# Designing a minibinder for a MurNAc-LAA domain protein

The target is a MurNAc-LAA domain-containing protein from Eubacteriales.

Target sequence, possibly a single domain of the protein: MKWYLDFGHGGKDSGAVSSNGKKESDMVLKIGMIVKSIIEEAFEKVVTTREEDKFYSLSYRTTEANNENCDYFVSIHMNCSENKSAKGSETWIYDTNNKICKLATNLSSNLSNKLNTPNRGVKMSKKFSVLKHSKMPAVIIEIDFISNNSVEASCSDDKSRNILIH

Starting binder: MSLDEREFRKLIEILKKFMEKAEENGDDKKLFEELRELLKGMSERNRRIVLYALNLAIALWEMRKEARKKKEKKKKKKKQ

Predicted complex (target, then binder):
């Protein structure tokens, strides 16, 4: 299986910036490079938009994924809100009437459950270029809110055993 | 800056063992302790990044397993 991992923003496009000056582009790059390494250890192929702090257009991202014949397009983002208490995972898809809808729904619920944050669910929009122009199943994952500095992290590996890491 | 190269390598090695244990449904108490000790040595920011990445990777792995089951069912139907 061949994955396209789209690390959102980059270079002059910081994405969301927290009140503490944390850039979405920096955070999703670090998260995404770890995810890439884990998938590759599972002997699956990964193509990325970027592996450094560099800007690429939305059309480059989808064109690259399409040319590489990737099986899945996953765009990795952090959410932002004026409400500093907002937290939780959500996924975005182009159309609610396709098979990616169930996969994106489960991705949101599984990730939010493992993070112990609210499941904000799957959402639809036809306005996202990367969803519109990808020729394979495509999803945007908003992992959590970069604007919320107080979210406690929990180890997902402990959930099946009710073990907490401190 | 962020995770140094040594912390990143240790993290990937631990996560690789978790992936192997998840496939075998084995006891991973020692692996949880190794992860906990590595995370204690990190800043709060780096700890948050690592936990986001770990949990996202596991969630994507579960999504992959669901997608593969659907492909296998379709192949069986076409073989008729």
């Amino acid at each position: 299986m061949k994955w396209y991992l789209d690390f959102g923003h980059g270079g002059k496009d910081s994405g969301a910036v927290s009140s503490n000056g944390k850039k979405e582009s920096d955070m999703v790059l670090k998260i995404g490079m770890i995810v890439k390494s884990i998938i590759e250890e599972a002997f699956e192929k990964v193509v990325t938009t970027r592996e450094e702090d560099k800007f690429y257009s939305l059309s480059y991202r989808t064109t690259e994924a399409n040319n590489e014949n990737c099986d899945y397009f996953v765009s990795i983002h952090m959410n932002c809100s004026e409400n500093k208490s907002a937290k939780g995972s959500e996924t975005w898809i182009y159309d609610t009437n396709n098979k990616i809808c169930k996969l994106a729904t489960n991705l949101s619920s599984n990730l939010s459950n493992k993070l112990n944050t609210p499941n904000r669910g799957v959402k639809m929009s036809k306005k996202f270029s990367v969803l519109k122009h990808s020729k394979m199943p495509a999803v945007i994952i908003e992992i959590d809110f970069i604007s919320n500095n107080s979210v406690e992290a929990s180890c997902s590996d402990d959930k099946s055993r009710n073990i907490l890491i401190h | 800056m962020s995770l140094d190269e040594r912390e990143f390598r240790k993290l990937i090695e631990i996560l690789k063992k978790f992936m192997e244990k998840a496939e075998e449904n084995g006891d991973d108490k020692k692996l949880f302790e190794e992860l906990r000790e590595l995370l204690k040595g990190m800043s709060e920011r780096n700890r948050r990044i690592v936990l986001y990445a770990l949990n996202l990777a596991i969630a994507l792995w579960e999504m992959r397993k669901e997608a593969r089951k659907k492909k296998e069912k379709k192949k069986k139907k076409k073989k008729q």

All structures and binding effects described here come from computed predictions, and none has been measured.

## The binder's first helix

Binder E23, in helix 1, makes no steady contact with the target. Should I expect E23M to change predicted binding relative to the reference (the best design so far, here the starting one), or leave it intact?

Result: Change it, for the better, and E23M enters the reference. M23 has no steady target contact either. Elsewhere, binder I12 picks up target I34 and binder F18 picks up target L164, while binder A57 leaves target V35. Any benefit is presumably indirect, since the contacts offer no clear explanation.

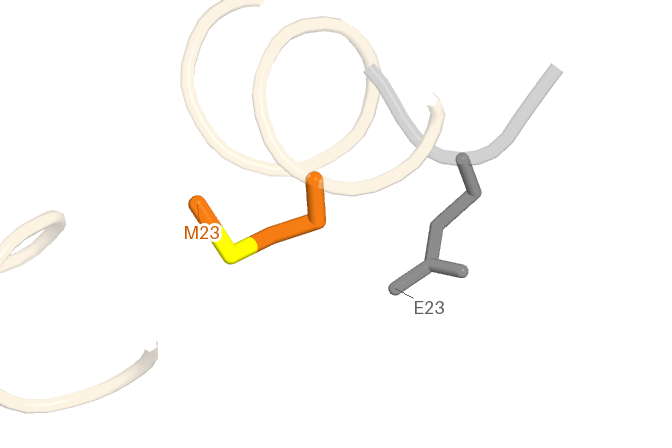
E23M, with the old binder laid onto the new pose, the old side chain gray and the new one orange; target residues, blue in the close-ups, are too distant to appear here. Throughout, dashed lines are the polar contacts of just the one model drawn; the discussion ignores those that don't recur across predictions.

## The third helix and the target's hydrophobic face

Binder Y52, in helix 3, lies against target I31, M78, L115, I143 and D144, and hydrogen-bonds to D144. Is the Y52T variant predicted to bind better than the reference, worse, or the same?

Result: Better, so the reference now carries E23M/Y52T. T52 touches only target I31. Binder I12 moves from target I34 to I38 and E41, and binder R48 loses its hydrogen bonds to the backbone of target F145 and N148. The bulky ring may crowd this spot despite its many contacts, with the smaller threonine letting the helices settle more comfortably.

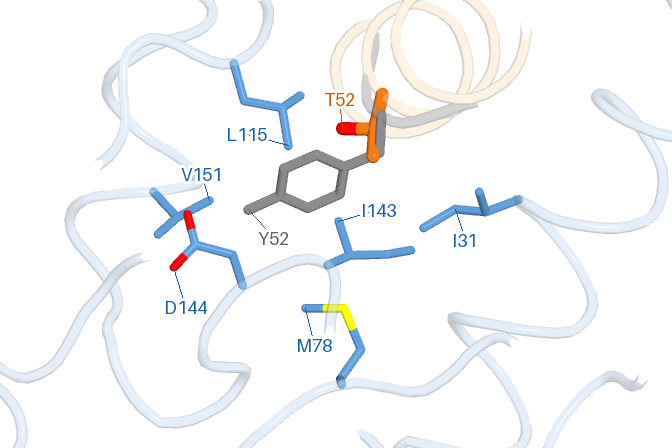
Y52T with target I31, M78, L115, I143, D144 and V151.

Binder A53, next along the helix, rests on target I31 and I34. True or false: compared with the reference, A53E changes predicted binding very little.

Result: False; predicted binding deteriorates sharply, and A53 stays. The variant cannot be placed on the target with confidence, so its contacts are unknown. Alanine's methyl group probably fits snugly against the isoleucines, whereas glutamate would need more room and would bury a charge among nonpolar side chains.

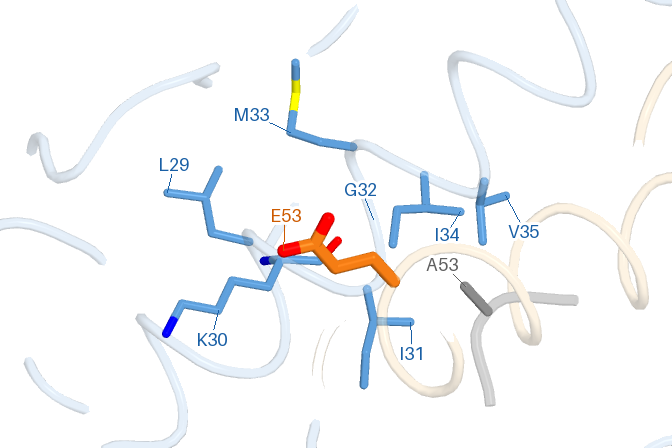
A53E, laid onto the earlier design's pose, with target residues L29 through V35.

Binder L56, a turn further on, nestles among target V35, I76, L111 and I143. Does the L56M substitution tend to improve or spoil modelled binding?

Result: It tends to spoil it, and the reference keeps L56. M56 still reaches target V35, I76 and I143 but misses L111. Both side chains are hydrophobic, so shape is the likely issue. Branched leucine may fill this pocket more fully than the slender, flexible methionine.

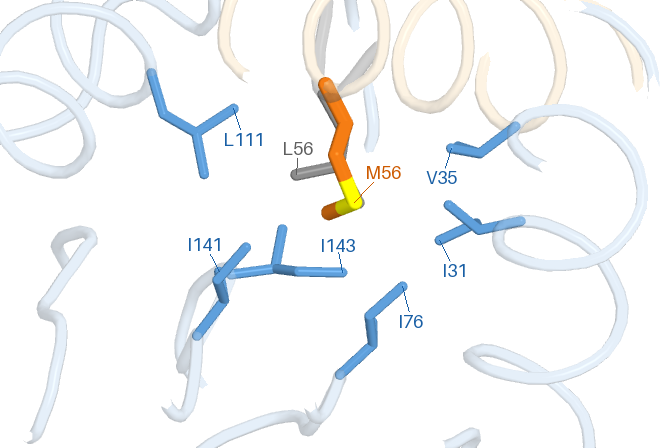
L56M with target I31, V35, I76, L111, I141 and I143.

Binder N55 leans on target K114 and L115. Compared with the reference, does the N55S version have improved predicted binding?

Result: No, it is on a par, and the edit is not adopted. S55 touches the same target residues, although neighbouring binder L56 loses contact with target I143. Asparagine shows no hydrogen bond to the target here, which may be why a smaller polar side chain serves equally well.

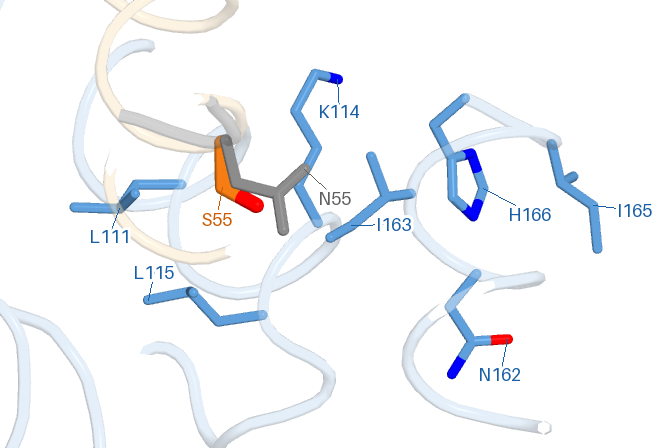
N55S with nearby target residues, including L111, K114 and L115.

Binder A67, further along helix 3, only grazes target Y72 and L103. Should I expect A67L to leave predicted binding intact, or change it?

Result: Leave it intact, and A67 remains. L67 sits properly against both target residues, while binder W61 gains target W3 and binder R64 gains target Y72. However, binder M63 leaves target W3, and binder E66 loses its hydrogen bond to target N106. The added packing may simply be offset by these losses.

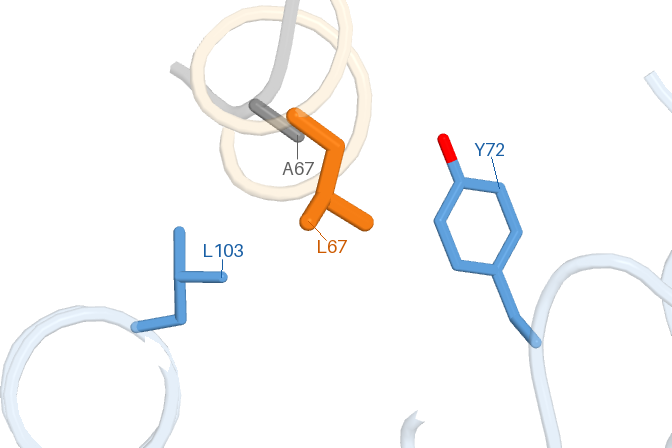
A67L with target Y72 and L103.

Binder M63 fits against target W3, Y72 and L103. Is the M63F variant better, worse, or the same as the reference in predicted binding?

Result: The same, so the reference keeps M63. F63 holds on to target Y72 and L103 but trades W3 for K99, and the binder shifts position. Binder L56, I58 and A59 lose target I143, K114 and L111, respectively. In exchange, binder T52 meets target I143, binder E44 meets target S156, and binder R48 forms a salt bridge with target D144. The rigid ring seems to be accommodated by a different but comparable fit.

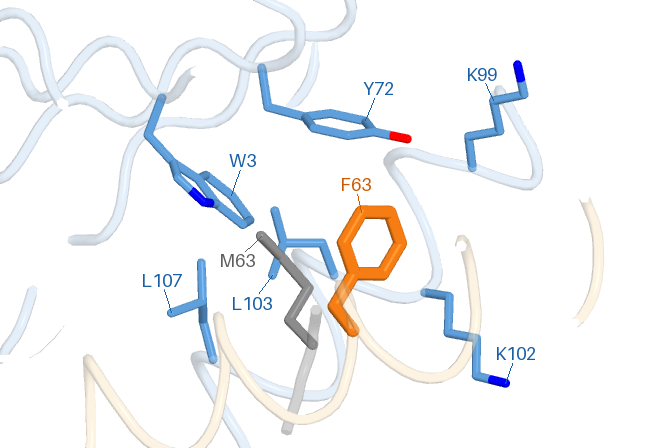
M63F with target W3, Y72, K99, K102, L103 and L107.

## Where helix 1 meets target S37 and I38

Binder F8, early in helix 1, lies over target S37. True or false: compared with the reference, F8L makes very little difference to predicted binding.

Result: False; predicted binding deteriorates, and F8 stays. L8 has no steady target contact, and binder I12 loses its hold on target I38. Leucine is also hydrophobic, but it may lack the reach and broad face that let phenylalanine steady this end of the helix against the target.

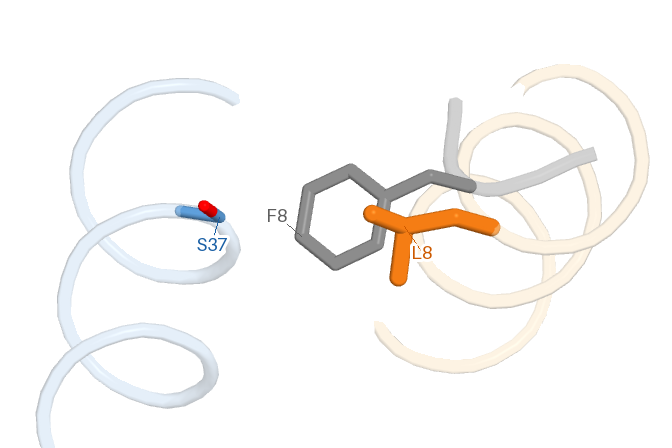
F8L with target S37.

Binder L15, two turns further on, presses against target I38. Does L15R tend to improve or spoil binding in the predictions?

Result: It tends to spoil it, by a wide margin, and L15 is retained. R15 touches target S37, I38 and E41, with a hydrogen bond to S37 and a salt bridge to E41. Yet the binder shifts, pulling its I12 and M19 off target I38 and its K16 off target A42. The new polar contacts probably cannot repay the disruption of the hydrophobic cluster around I38.

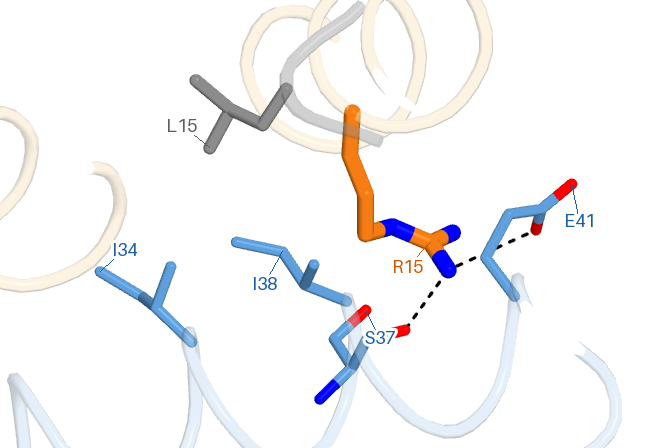
L15R with target I34, S37, I38 and E41.

## The pocket at target W3 and the margins of the interface

Binder L60, in helix 3, tucks in among target W3, V74 and L107. Does the L60M version improve on the reference in modelled binding?

Result: No, the two are on a par, and L60 stays. M60 keeps target W3 but exchanges V74 and L107 for L5, V35 and I39 as the binder shifts. Binder L56, I58 and A59 lose contacts, while binder R48, T52 and N55 gain them. The pocket appears to accept another nonpolar side chain of similar size, which finds its own way to fit.

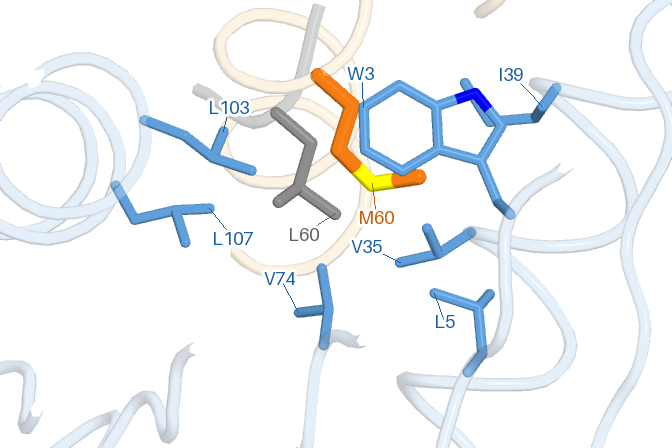
L60M with target W3, L5, V35, I39, V74, L103 and L107.

Binder R45, early in helix 3, holds its positive charge near that of target K30. Should I expect R45D to change predicted binding, or leave it intact?

Result: Leave it intact, and the edit is not carried forward. D45 removes the like-charge pairing and forms a salt bridge with target K22, while binder M63 loses target Y72. Charges at this margin are probably screened by water, so even a better-matched pair may be worth little.

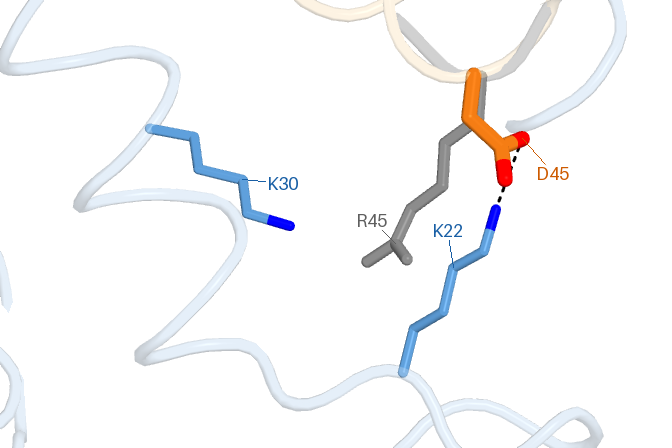
R45D with target K22 and K30.

Binder K78, in the lysine-rich tail, has no lasting contact with the target. Is K78I predicted to bind better than the reference, worse, or the same?

Result: The same, and K78 remains. I78 also stays clear of the target, and the only new contact is between binder A67 and target Y72. A hydrophobic side chain presumably has little to offer where it finds no partner.

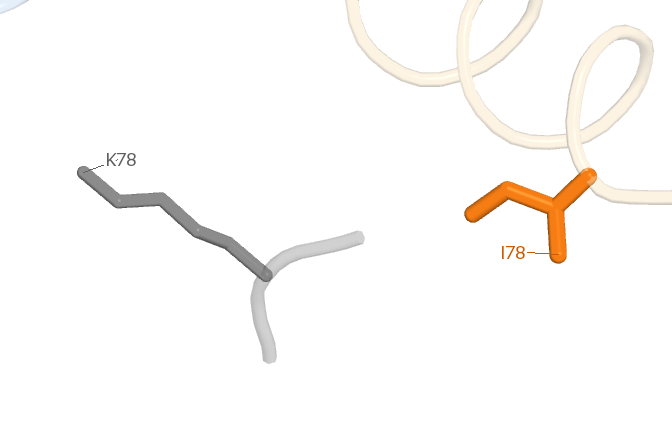
K78I, with the old binder laid onto the new pose and no target residue near enough to draw.

Binder L60 still sits among target W3, V74 and L107. True or false: compared with the reference, L60K changes predicted binding very little.

Result: False; predicted binding deteriorates severely, and L60 is kept. No reliable bound arrangement emerges for this variant. Methionine is tolerated here and is also long and flexible, so the likely problem is lysine's charge, which is costly to bury in a hydrophobic pocket.

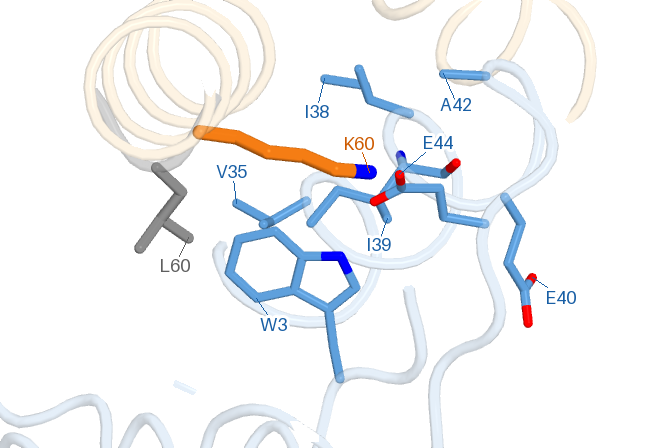
L60K, laid onto the earlier design's pose, with target W3, V35, I38, I39, E40, A42 and E44.

Binder L35, in helix 2, only brushes target L164. Does the L35M substitution tend to improve or spoil computed binding?

Result: It tends to spoil it, so L35 stays. M35 makes no steady target contact, but losing so faint a touch hardly explains the decline. Leucine may help hold the binder's own helices in place, though the interface contacts cannot confirm this.

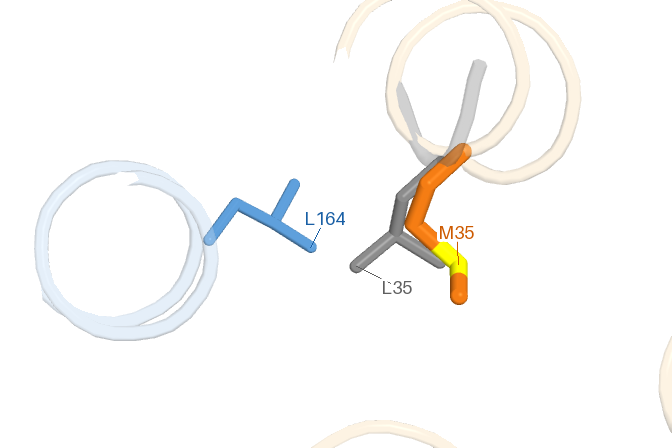
L35M with target L164.

Binder R48, in helix 3, lies against target E152 and forms a salt bridge with it, but also sits near the like charge of target K22. Compared with the reference, does R48N have improved predicted binding?

Result: No, it is on a par, and R48 stays. N48 hydrogen-bonds to the backbone of target E152. Giving up the salt bridge may be balanced by this bond and by relief from the nearby positive charge.

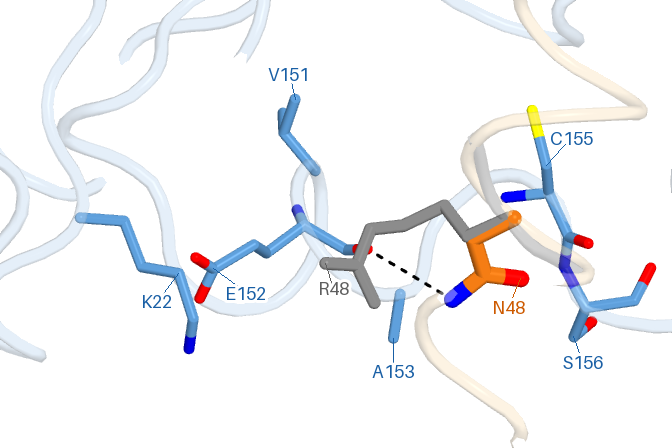
R48N with target K22, V151, E152, A153, C155 and S156.

## The interface as a whole

The best design overall is E23M/Y52T, which has a confidently modelled interface and is predicted to bind better than the starting design.

Final binder: MSLDEREFRKLIEILKKFMEKAMENGDDKKLFEELRELLKGMSERNRRIVLTALNLAIALWEMRKEARKKKEKKKKKKKQ

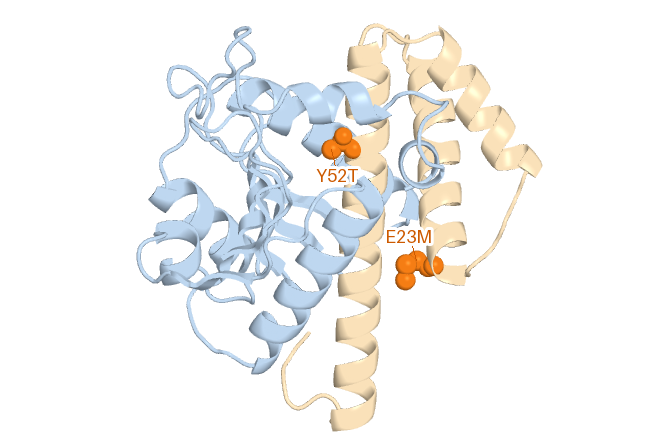
The final complex, with the target pale blue, the binder pale orange and the side chains changed from the start shown as orange spheres.

The predictions favor a closely fitted hydrophobic core on binder helix 3: small A53 against target I31 and I34, branched L56 among target V35, I76, L111 and I143, and leucine or methionine at position 60 beside target W3. Helix 1 supports this with aromatic F8 over target S37 and nonpolar L15 on target I38. Threonine is favored over tyrosine at binder position 52, while M23 and L35 are preferred for reasons the contacts leave open.

Binder positions 45, 48, 55, 63, 67 and 78 accept the alternatives tried with no clear predicted gain. Binder E62, R64 and E66 make polar contacts with target K114, E44 and N106, respectively, but their importance is untested. Above all, the predictions argue against the charged side chains tried at binder positions 15, 53 and 60, and against sacrificing hydrophobic fit for an extra salt bridge.